# Fitting a helical binder to a phage tail assembly chaperone

The target is a phage tail assembly chaperone protein (TAC), one of the proteins that help phage tails assemble. The site poses a mixed chemical problem. Its helices offer a greasy surface of leucine, valine, alanine and methionine, but polar and acidic residues are scattered through and around it. A binder has to bury oily side chains against the first kind of surface while satisfying the second.

Everything here is computed: the structures are models, and the rankings are a model's estimate of binding, with no laboratory measurement behind either.

Target sequence: MQILKISIPELDKKPFQVPTSNKNVKEMYRYQLAVATLTNNITDENYAEQSLKLMDTSFDYLKDVLKLTDKQIKIIDEEMDLDGMQKIINKVSARLMGMSEEEADSLDSEETEAGE

Starting binder sequence: SRRAAISVIRRARREADGVPPGDRPRFIETAQREFRASGDDSPAMVFIFKPLINLLKLTFKALQ

Folding the sequences together gives this model.
Amino acid sequence: MQILKISIPELDKKPFQVPTSNKNVKEMYRYQLAVATLTNNITDENYAEQSLKLMDTSFDYLKDVLKLTDKQIKIIDEEMDLDGMQKIINKVSARLMGMSEEEADSLDSEETEAGE
Amino acid sequence: SRRAAISVIRRARREADGVPPGDRPRFIETAQREFRASGDDSPAMVFIFKPLINLLKLTFKALQ
């Protein structure tokens, strides 16, 4: 079983050790299914509730896969915005799907498109 | 408007299932342009739209 090393310096100086276990792959699929389900069901009346549900699910996903400590969760919750949290999620997901760290970073929507 | 942004999100989610893998980059670009044109970049809408777009990008890469 391969063990991924995922560098997220905002949370830890040392790379996270993430086994490509069935458990971690299932956690990734659970998150992806939640994204699809919540976005498919969004309405003018429920969008805030759906946003909160997706945020909670995002924290659960990262906590379970990266085995985050309470301190690391607090960093994400209090010192990052959505963009920072999403970059972490995308990197973890892309790595679990078999992409290299470089490929995972290129999926970031920051400046990969024409810089605009 | 919020209603226009929600329409973009729902349409992108629903129509993505029918887009051939080779067409998904163009589909993603169109969805992003439509979301920007909706005029609602509130945190709540971005919290939903960005994960959807990222999911579509990952799915495209995995299928290629």

The 64-residue binder meets the target through its first and third helices. On helix 1, the binder's Arg2 pairs with the target's Asp44, Ile6 and Ile9 lie against the loop around target Ile42, and Arg10 and Arg13 reach the neighbouring helix end. On helix 3, binder residues Phe47, Ile48, Pro51, Leu55 and Leu58 form an oily stripe, with Lys50 facing target Asp83 and Asn54 hydrogen-bonded to target Gln86 and Asn90. Each candidate below changes two binder residues and is compared with the incumbent, the best design so far.

## Ile48Tyr/Lys50Tyr

Both changes fall on binder helix 3. Ile48 sits against target Thr39, Ile42 and Ser51, while Lys50 makes a salt bridge with target Asp83. With tyrosine at both positions, the candidate is predicted to bind far worse, and the incumbent stays. The model cannot place either new side chain reliably, so there are no new contacts to interpret. A likely reason is size and polarity: tyrosine is bulkier than isoleucine and carries a hydroxyl into an oily contact. The pair does not show which change matters more.

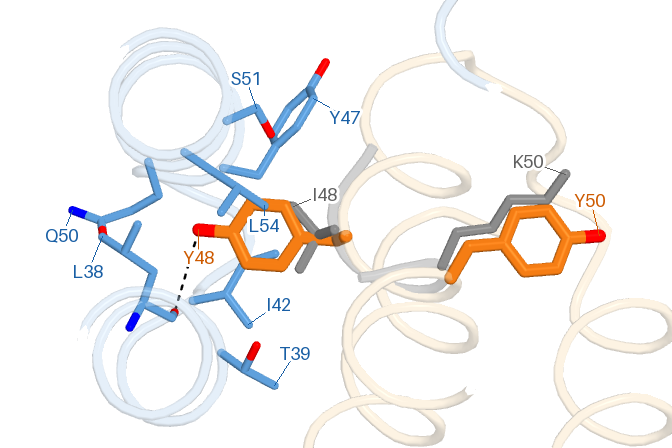
Close-up of Ile48Tyr/Lys50Tyr, with the old side chains gray, the new ones orange and target residues including Thr39, Ile42 and Ser51 blue. Throughout, dashed lines are the polar contacts of just the one model drawn; the text follows the consensus of the predictions, so the two can differ.

## Asn54Leu/Leu55Ile

Binder Asn54 hydrogen-bonds to target Gln86 and Asn90, and its neighbour Leu55 nestles among target Gln32, Val35 and Ala36. Changing both leaves predicted binding about the same, so the incumbent is kept. Leu54 still touches Asn90 but gives up both hydrogen bonds, and Ile55 loses Ala36. Elsewhere, binder Phe47 picks up target Met85 and Gln86 while Ile48 lets go of Ile42 and Ser51. Gains and losses may simply offset each other.

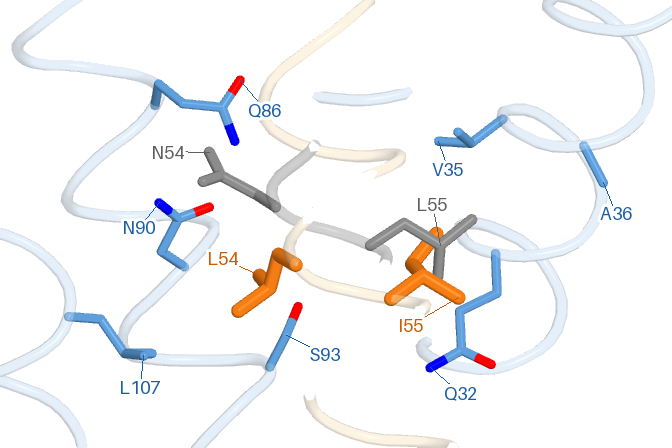
Close-up of Asn54Leu/Leu55Ile with target residues including Gln32, Val35, Ala36, Gln86 and Asn90.

## Ile6Lys/Leu58Trp

Here one change lies on each contacting helix. Binder Ile6 rests on target Ile42, Thr43 and Asp44; Leu58 fills a pocket lined by target Ala94, Met97, Met99 and Leu107. The modelled interaction becomes far weaker, and neither change is carried forward. Neither new side chain settles into a dependable position. Tryptophan is much larger than leucine, and lysine puts a charge where an oily side chain had been, so either could plausibly disturb the fit.

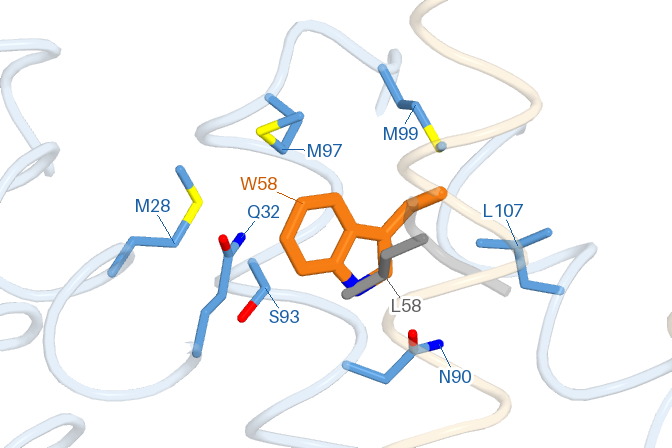
Close-up of Leu58Trp with target residues including Asn90, Met97, Met99 and Leu107.

## Lys50Leu/Lys61Arg

Binder Lys50 returns, this time changed to leucine, which removes its salt bridge with target Asp83. Near the end of helix 3, Lys61 touches target Met99. The prediction shows no real change, and the incumbent remains. Leu50 now leans on target Gln86, and Arg61 reaches Leu107 as well as Met99. The added reach of arginine may compensate for the lost charge pair, though the pairing leaves that open. The result also makes loss of this salt bridge a less likely full explanation for the earlier Ile48Tyr/Lys50Tyr failure.

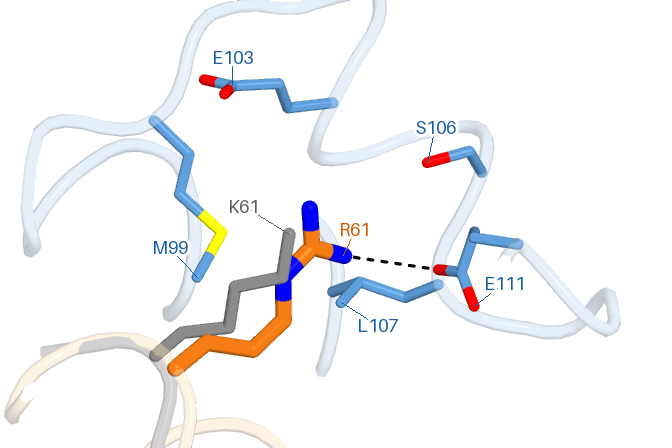
Close-up of Lys61Arg with target residues including Met99, Glu103, Leu107 and Glu111.

## Ala44His/Asn54Tyr

Binder Ala44, at the start of helix 3, touches target Tyr47. Asn54 again supplies the hydrogen bonds to Gln86 and Asn90. Predicted binding is essentially unchanged, so these changes are dropped. His44 keeps the Tyr47 contact, and Tyr54 trades its predecessor's hydrogen bonds for contacts with Asn90, Leu107 and Asp108. As with leucine at 54, wider contact may offset the lost polar interactions.

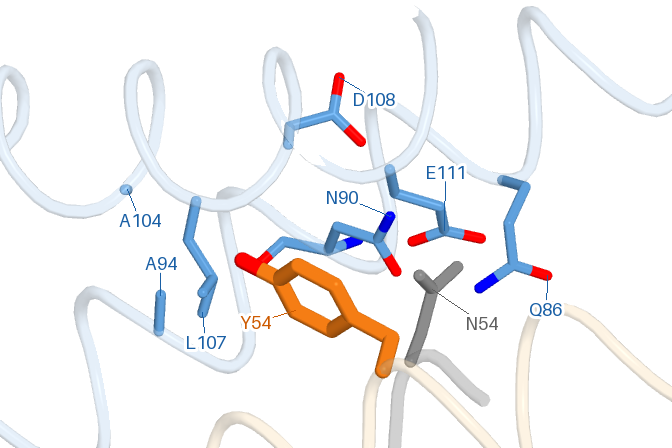
Close-up of Asn54Tyr with target residues including Gln86, Asn90, Leu107 and Asp108.

## Met45Ile/Pro51Ala

Binder Met45 lies against target Tyr47. Pro51, in the middle of helix 3, touches target Val35, Leu54 and Gln86. This candidate brings a large predicted gain and becomes the incumbent, so both changes are carried forward.

The contacts alone do not explain it. Ile45 still meets Tyr47, while the smaller Ala51 keeps only Val35. Phe47 gains Gln86 and Leu58 gains Ser93, but Asn54 loses its hydrogen bond to Gln86. One plausible reason lies inside the binder: alanine suits the middle of a helix far better than proline does. Since the two changes arrive together, their shares of the gain remain unknown.

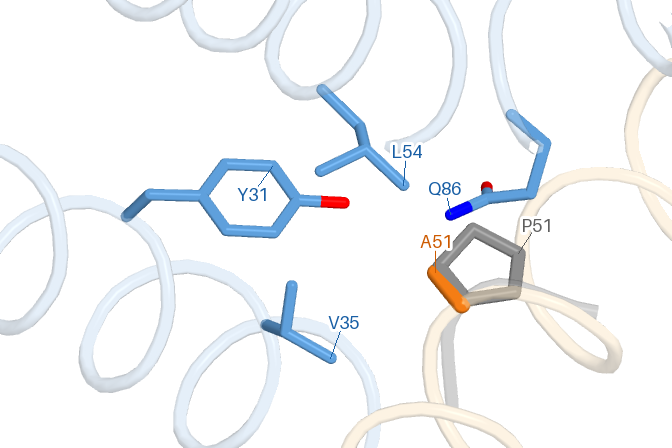
Close-up of Pro51Ala with target residues Tyr31, Val35, Leu54 and Gln86.

## Leu52His/Lys57Ile

In the new incumbent, binder Leu52 touches target Thr39. Lys57 hydrogen-bonds to the backbone of target Leu107 and forms a salt bridge with Glu110. Replacing both produces a large predicted loss, and the incumbent stands. His52 still meets Thr39, but Ile57 has only a marginal contact with Leu107. Isoleucine has neither the charge nor the hydrogen-bonding group of lysine, a likely part of the cost. Arg2 also loses its salt bridge with Asp44, so the damage may not be local.

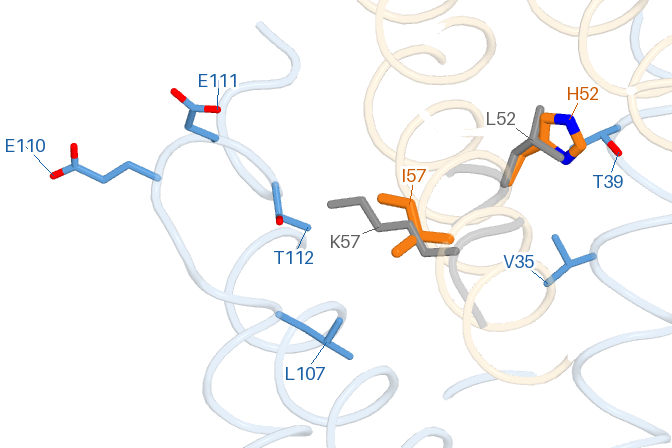
Close-up of Lys57Ile/Leu52His with target residues including Thr39, Leu107 and Glu110.

## Ile6Met/Lys57Tyr

Binder Ile6 contacts target Ile42, Thr43 and Asp44, and Lys57 holds the same two polar interactions as before. The candidate is predicted to bind worse, and neither change is kept. Met6 retains all of isoleucine's neighbours and adds Tyr47. Tyr57 touches Met99 and Leu107 but loses the hydrogen bond and the salt bridge. Lysine's missing positive charge is again a reasonable suspect, although methionine at 6 cannot be cleared.

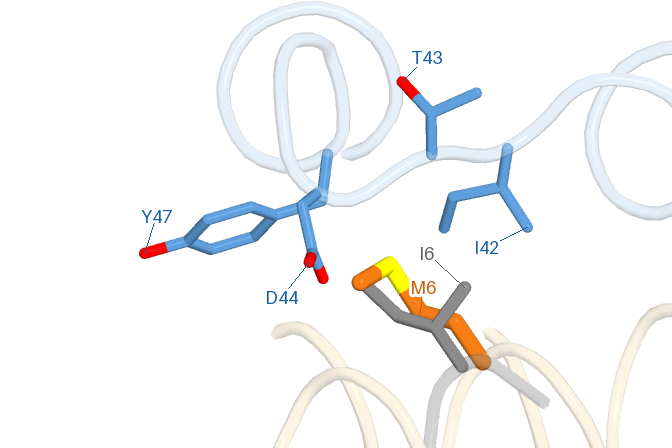
Close-up of Ile6Met with target residues Ile42, Thr43, Asp44 and Tyr47.

## Ile45Phe/Leu58Val

This candidate alters the recently adopted Ile45, which touches target Tyr47, and Leu58, which sits against target Ser93, Ala94 and Met97. It shows a predicted loss, so Ile45 and Leu58 stay. Phe45 actually adds Ile42 to its contacts, and Val58 keeps all three neighbours. The contact lists therefore do not account for the drop. Valine's smaller size may fill the pocket less well, but that is only a guess.

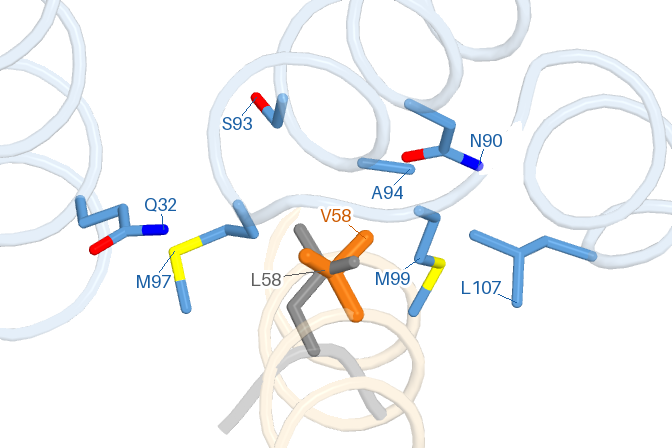
Close-up of Leu58Val with target residues including Ser93, Ala94, Met97 and Met99.

## Arg13Tyr/Ala62Leu

Binder Arg13, on helix 1, lies across target Ala36, Thr39 and Asn40. Ala62, near the far end of the binder, has only a glancing contact with target Met97. With both changed, the modelled interaction gets weaker, and the incumbent is retained. Leu62 now makes firm contact with Met97, but Tyr13 keeps only Ala36. Arginine's long, charged side chain seems better suited to this partly polar spot, and the extra oily contact at 62 does not make up the difference.

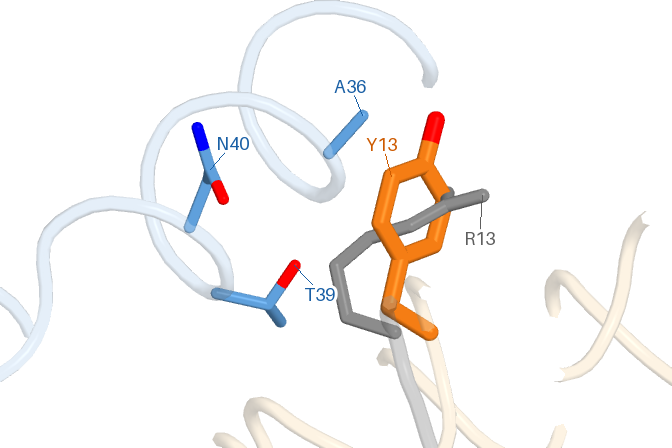
Close-up of Arg13Tyr with target residues Ala36, Thr39 and Asn40.

## Ile6Arg/Ala44Phe

Ile6 changes once more, now to arginine, from its place beside target Ile42, Thr43 and Asp44. Ala44, next to target Tyr47, becomes phenylalanine. Predicted binding falls sharply, and both changes are discarded.

On paper the contacts look richer: Arg6 makes a salt bridge with Asp44, and Phe44 reaches Tyr47, Ser51, Met55 and Leu82. But binder Arg2 loses its own salt bridge with Asp44. The new charge may therefore replace an existing interaction rather than add one, at the price of an oily side chain.

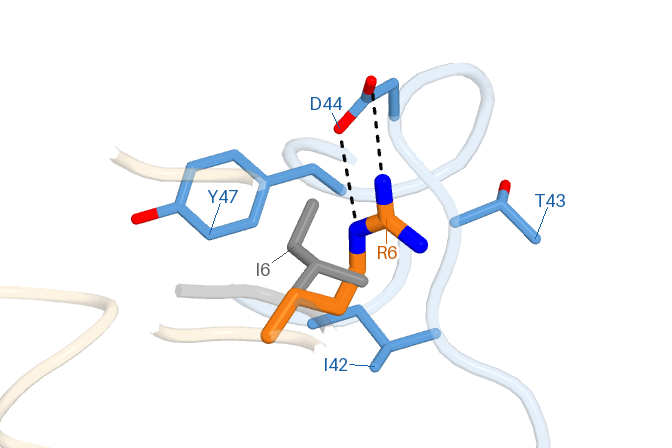
Close-up of Ile6Arg with target residues Ile42, Thr43, Asp44 and Tyr47.

## Gln32Arg/Lys61Arg

Binder Gln32, on helix 2, grazes target Glu111, while Lys61 touches target Met99. The prediction is about level with the incumbent, which is kept. Arg32 does no more than graze Glu111. Arg61 touches Met99 and Leu107 and forms a salt bridge with Glu110. Swapping one positive side chain for another at 61 conserves charge, which may be why so little changes.

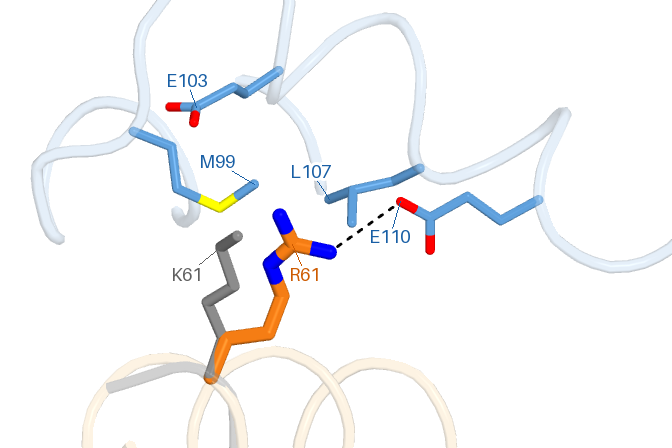
Close-up of Lys61Arg with target residues Met99, Glu103, Leu107 and Glu110.

## Asn54Lys/Leu55Ile

In the incumbent, binder Asn54 hydrogen-bonds to target Asn90, and Leu55 contacts target Gln32, Val35 and Ala36. This pair is predicted to bind worse and is not carried forward. Lys54 gains a hydrogen bond to the backbone of Leu107 and a salt bridge with Asp108, and still touches Asn90. Ile55 swaps Ala36 for Tyr31. The contacts do not explain the loss: new polar interactions appear, yet the prediction declines.

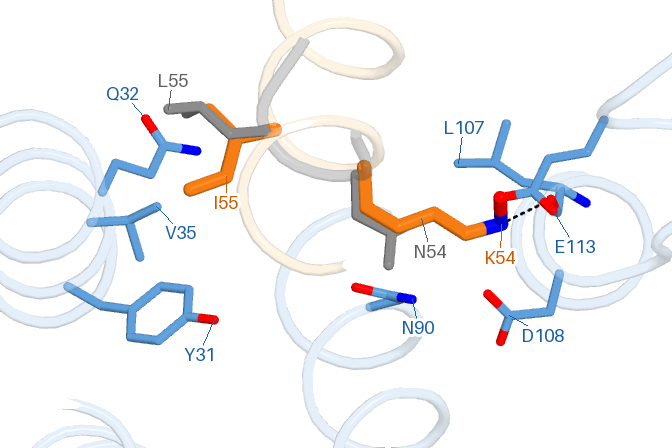
Close-up of Asn54Lys/Leu55Ile with target residues including Gln32, Val35, Asn90, Leu107 and Asp108.

## Leu55Val/Lys61Pro

Leu55 keeps its three target neighbours, Gln32, Val35 and Ala36, and Lys61 its contact with Met99, until this candidate changes both. The outcome is a predicted loss, leaving the incumbent in place. Val55 no longer reaches Ala36, and Pro61 has no lasting contact with the target. Both new side chains are smaller than the ones they replace, which probably leaves less surface covered.

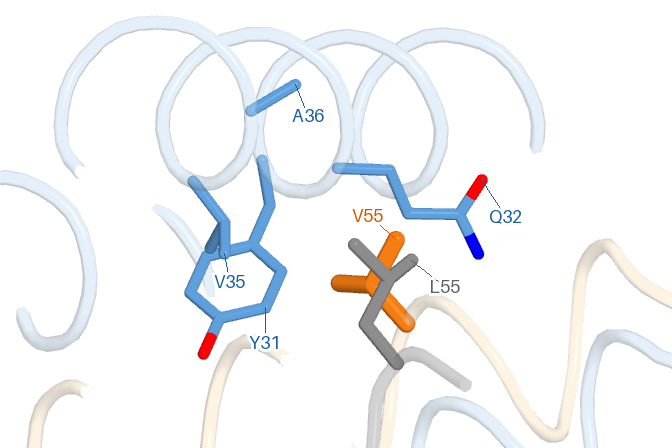
Close-up of Leu55Val with target residues Tyr31, Gln32, Val35 and Ala36.

## Pro25Glu/Lys61Tyr

Binder Pro25, on helix 2, has no lasting contact with the target; Lys61 still touches Met99. This candidate is predicted to bind better. It becomes the incumbent, and both changes are carried forward.

Glu25 makes no target contact either, whereas Tyr61 covers both Met97 and Met99. Tyrosine's broad aromatic ring probably suits these methionines better than lysine does. Other contacts appear too, including a hydrogen bond from binder Arg13 to the backbone of target Ala36. A contribution from Glu25 cannot be excluded.

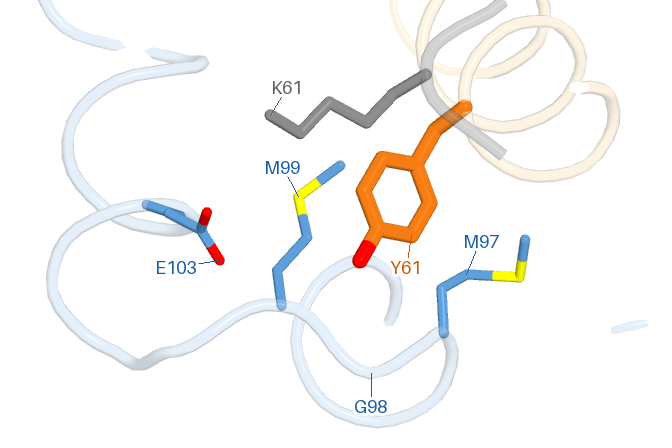
Close-up of Lys61Tyr with target residues Met97, Gly98, Met99 and Glu103.

## Leu55Phe/Tyr61Ile

The last candidate alters Leu55, among target Gln32, Val35 and Ala36, and the newly adopted Tyr61, which covers target Met97 and Met99. It is predicted to bind worse, so Leu55 and Tyr61 remain. Phe55 loses Val35, and Ile61 keeps Met99 but not Met97. Isoleucine lacks tyrosine's wide aromatic face, which may account for part of the loss.

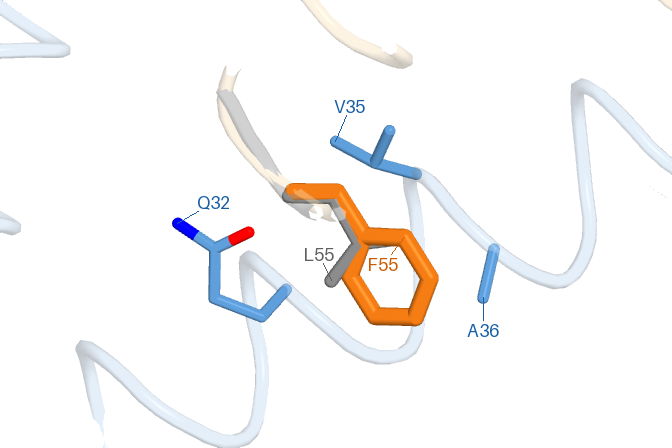
Close-up of Leu55Phe with target residues Gln32, Val35 and Ala36.

## The final design

The overall best is the Pro25Glu/Lys61Tyr candidate, which also carries Met45Ile/Pro51Ala. It is predicted to bind far better than the starting design.

Final binder sequence: SRRAAISVIRRARREADGVPPGDRERFIETAQREFRASGDDSPAIVFIFKALINLLKLTFYALQ

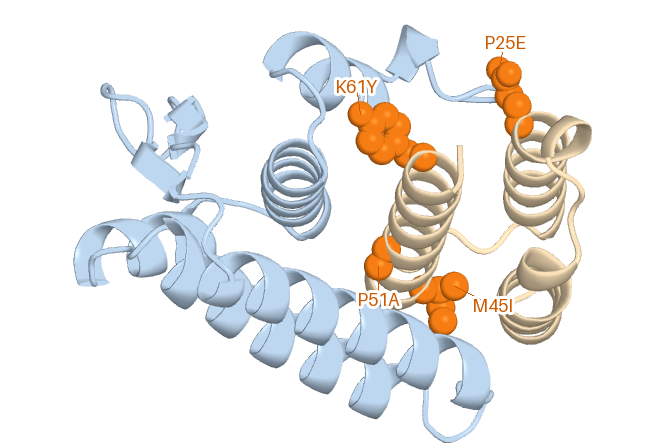
The whole final complex, with the target pale blue, the binder pale orange and the side chains that differ from the start shown as orange spheres.

## What this target wants from a binder

The predictions favor a well-formed third helix with an oily face. At binder position 55, leucine is never bettered: isoleucine, valine and phenylalanine bring no gain in any pairing. Leucine also looks best at 58, where tryptophan and valine both appear in weaker candidates. Isoleucine is favored at 48, though its only replacement, tyrosine, was tested alongside another change. Alanine at 51 and isoleucine at 45 belong to the largest gain, with credit still shared.

Around that stripe, polarity matters by position. Lysine is favored at 57, beside target Leu107 and Glu110, since both uncharged replacements accompany losses. Position 54 tolerates leucine or tyrosine in the starting design, but lysine appears in a weaker candidate later. At 61, arginine is neutral, tyrosine accompanies a gain, and proline and isoleucine accompany losses, which points to an aromatic side chain over target Met97 and Met99.

On helix 1, isoleucine is favored at 6 over lysine, methionine or arginine, and arginine over tyrosine at 13, though every one of these tests includes a second change.

The main thing to avoid is counting contacts as if each were a gain. Arginine at 6 and lysine at 54 both form new salt bridges in candidates predicted to be weaker, while the largest predicted improvement comes with fewer contacts at the changed positions.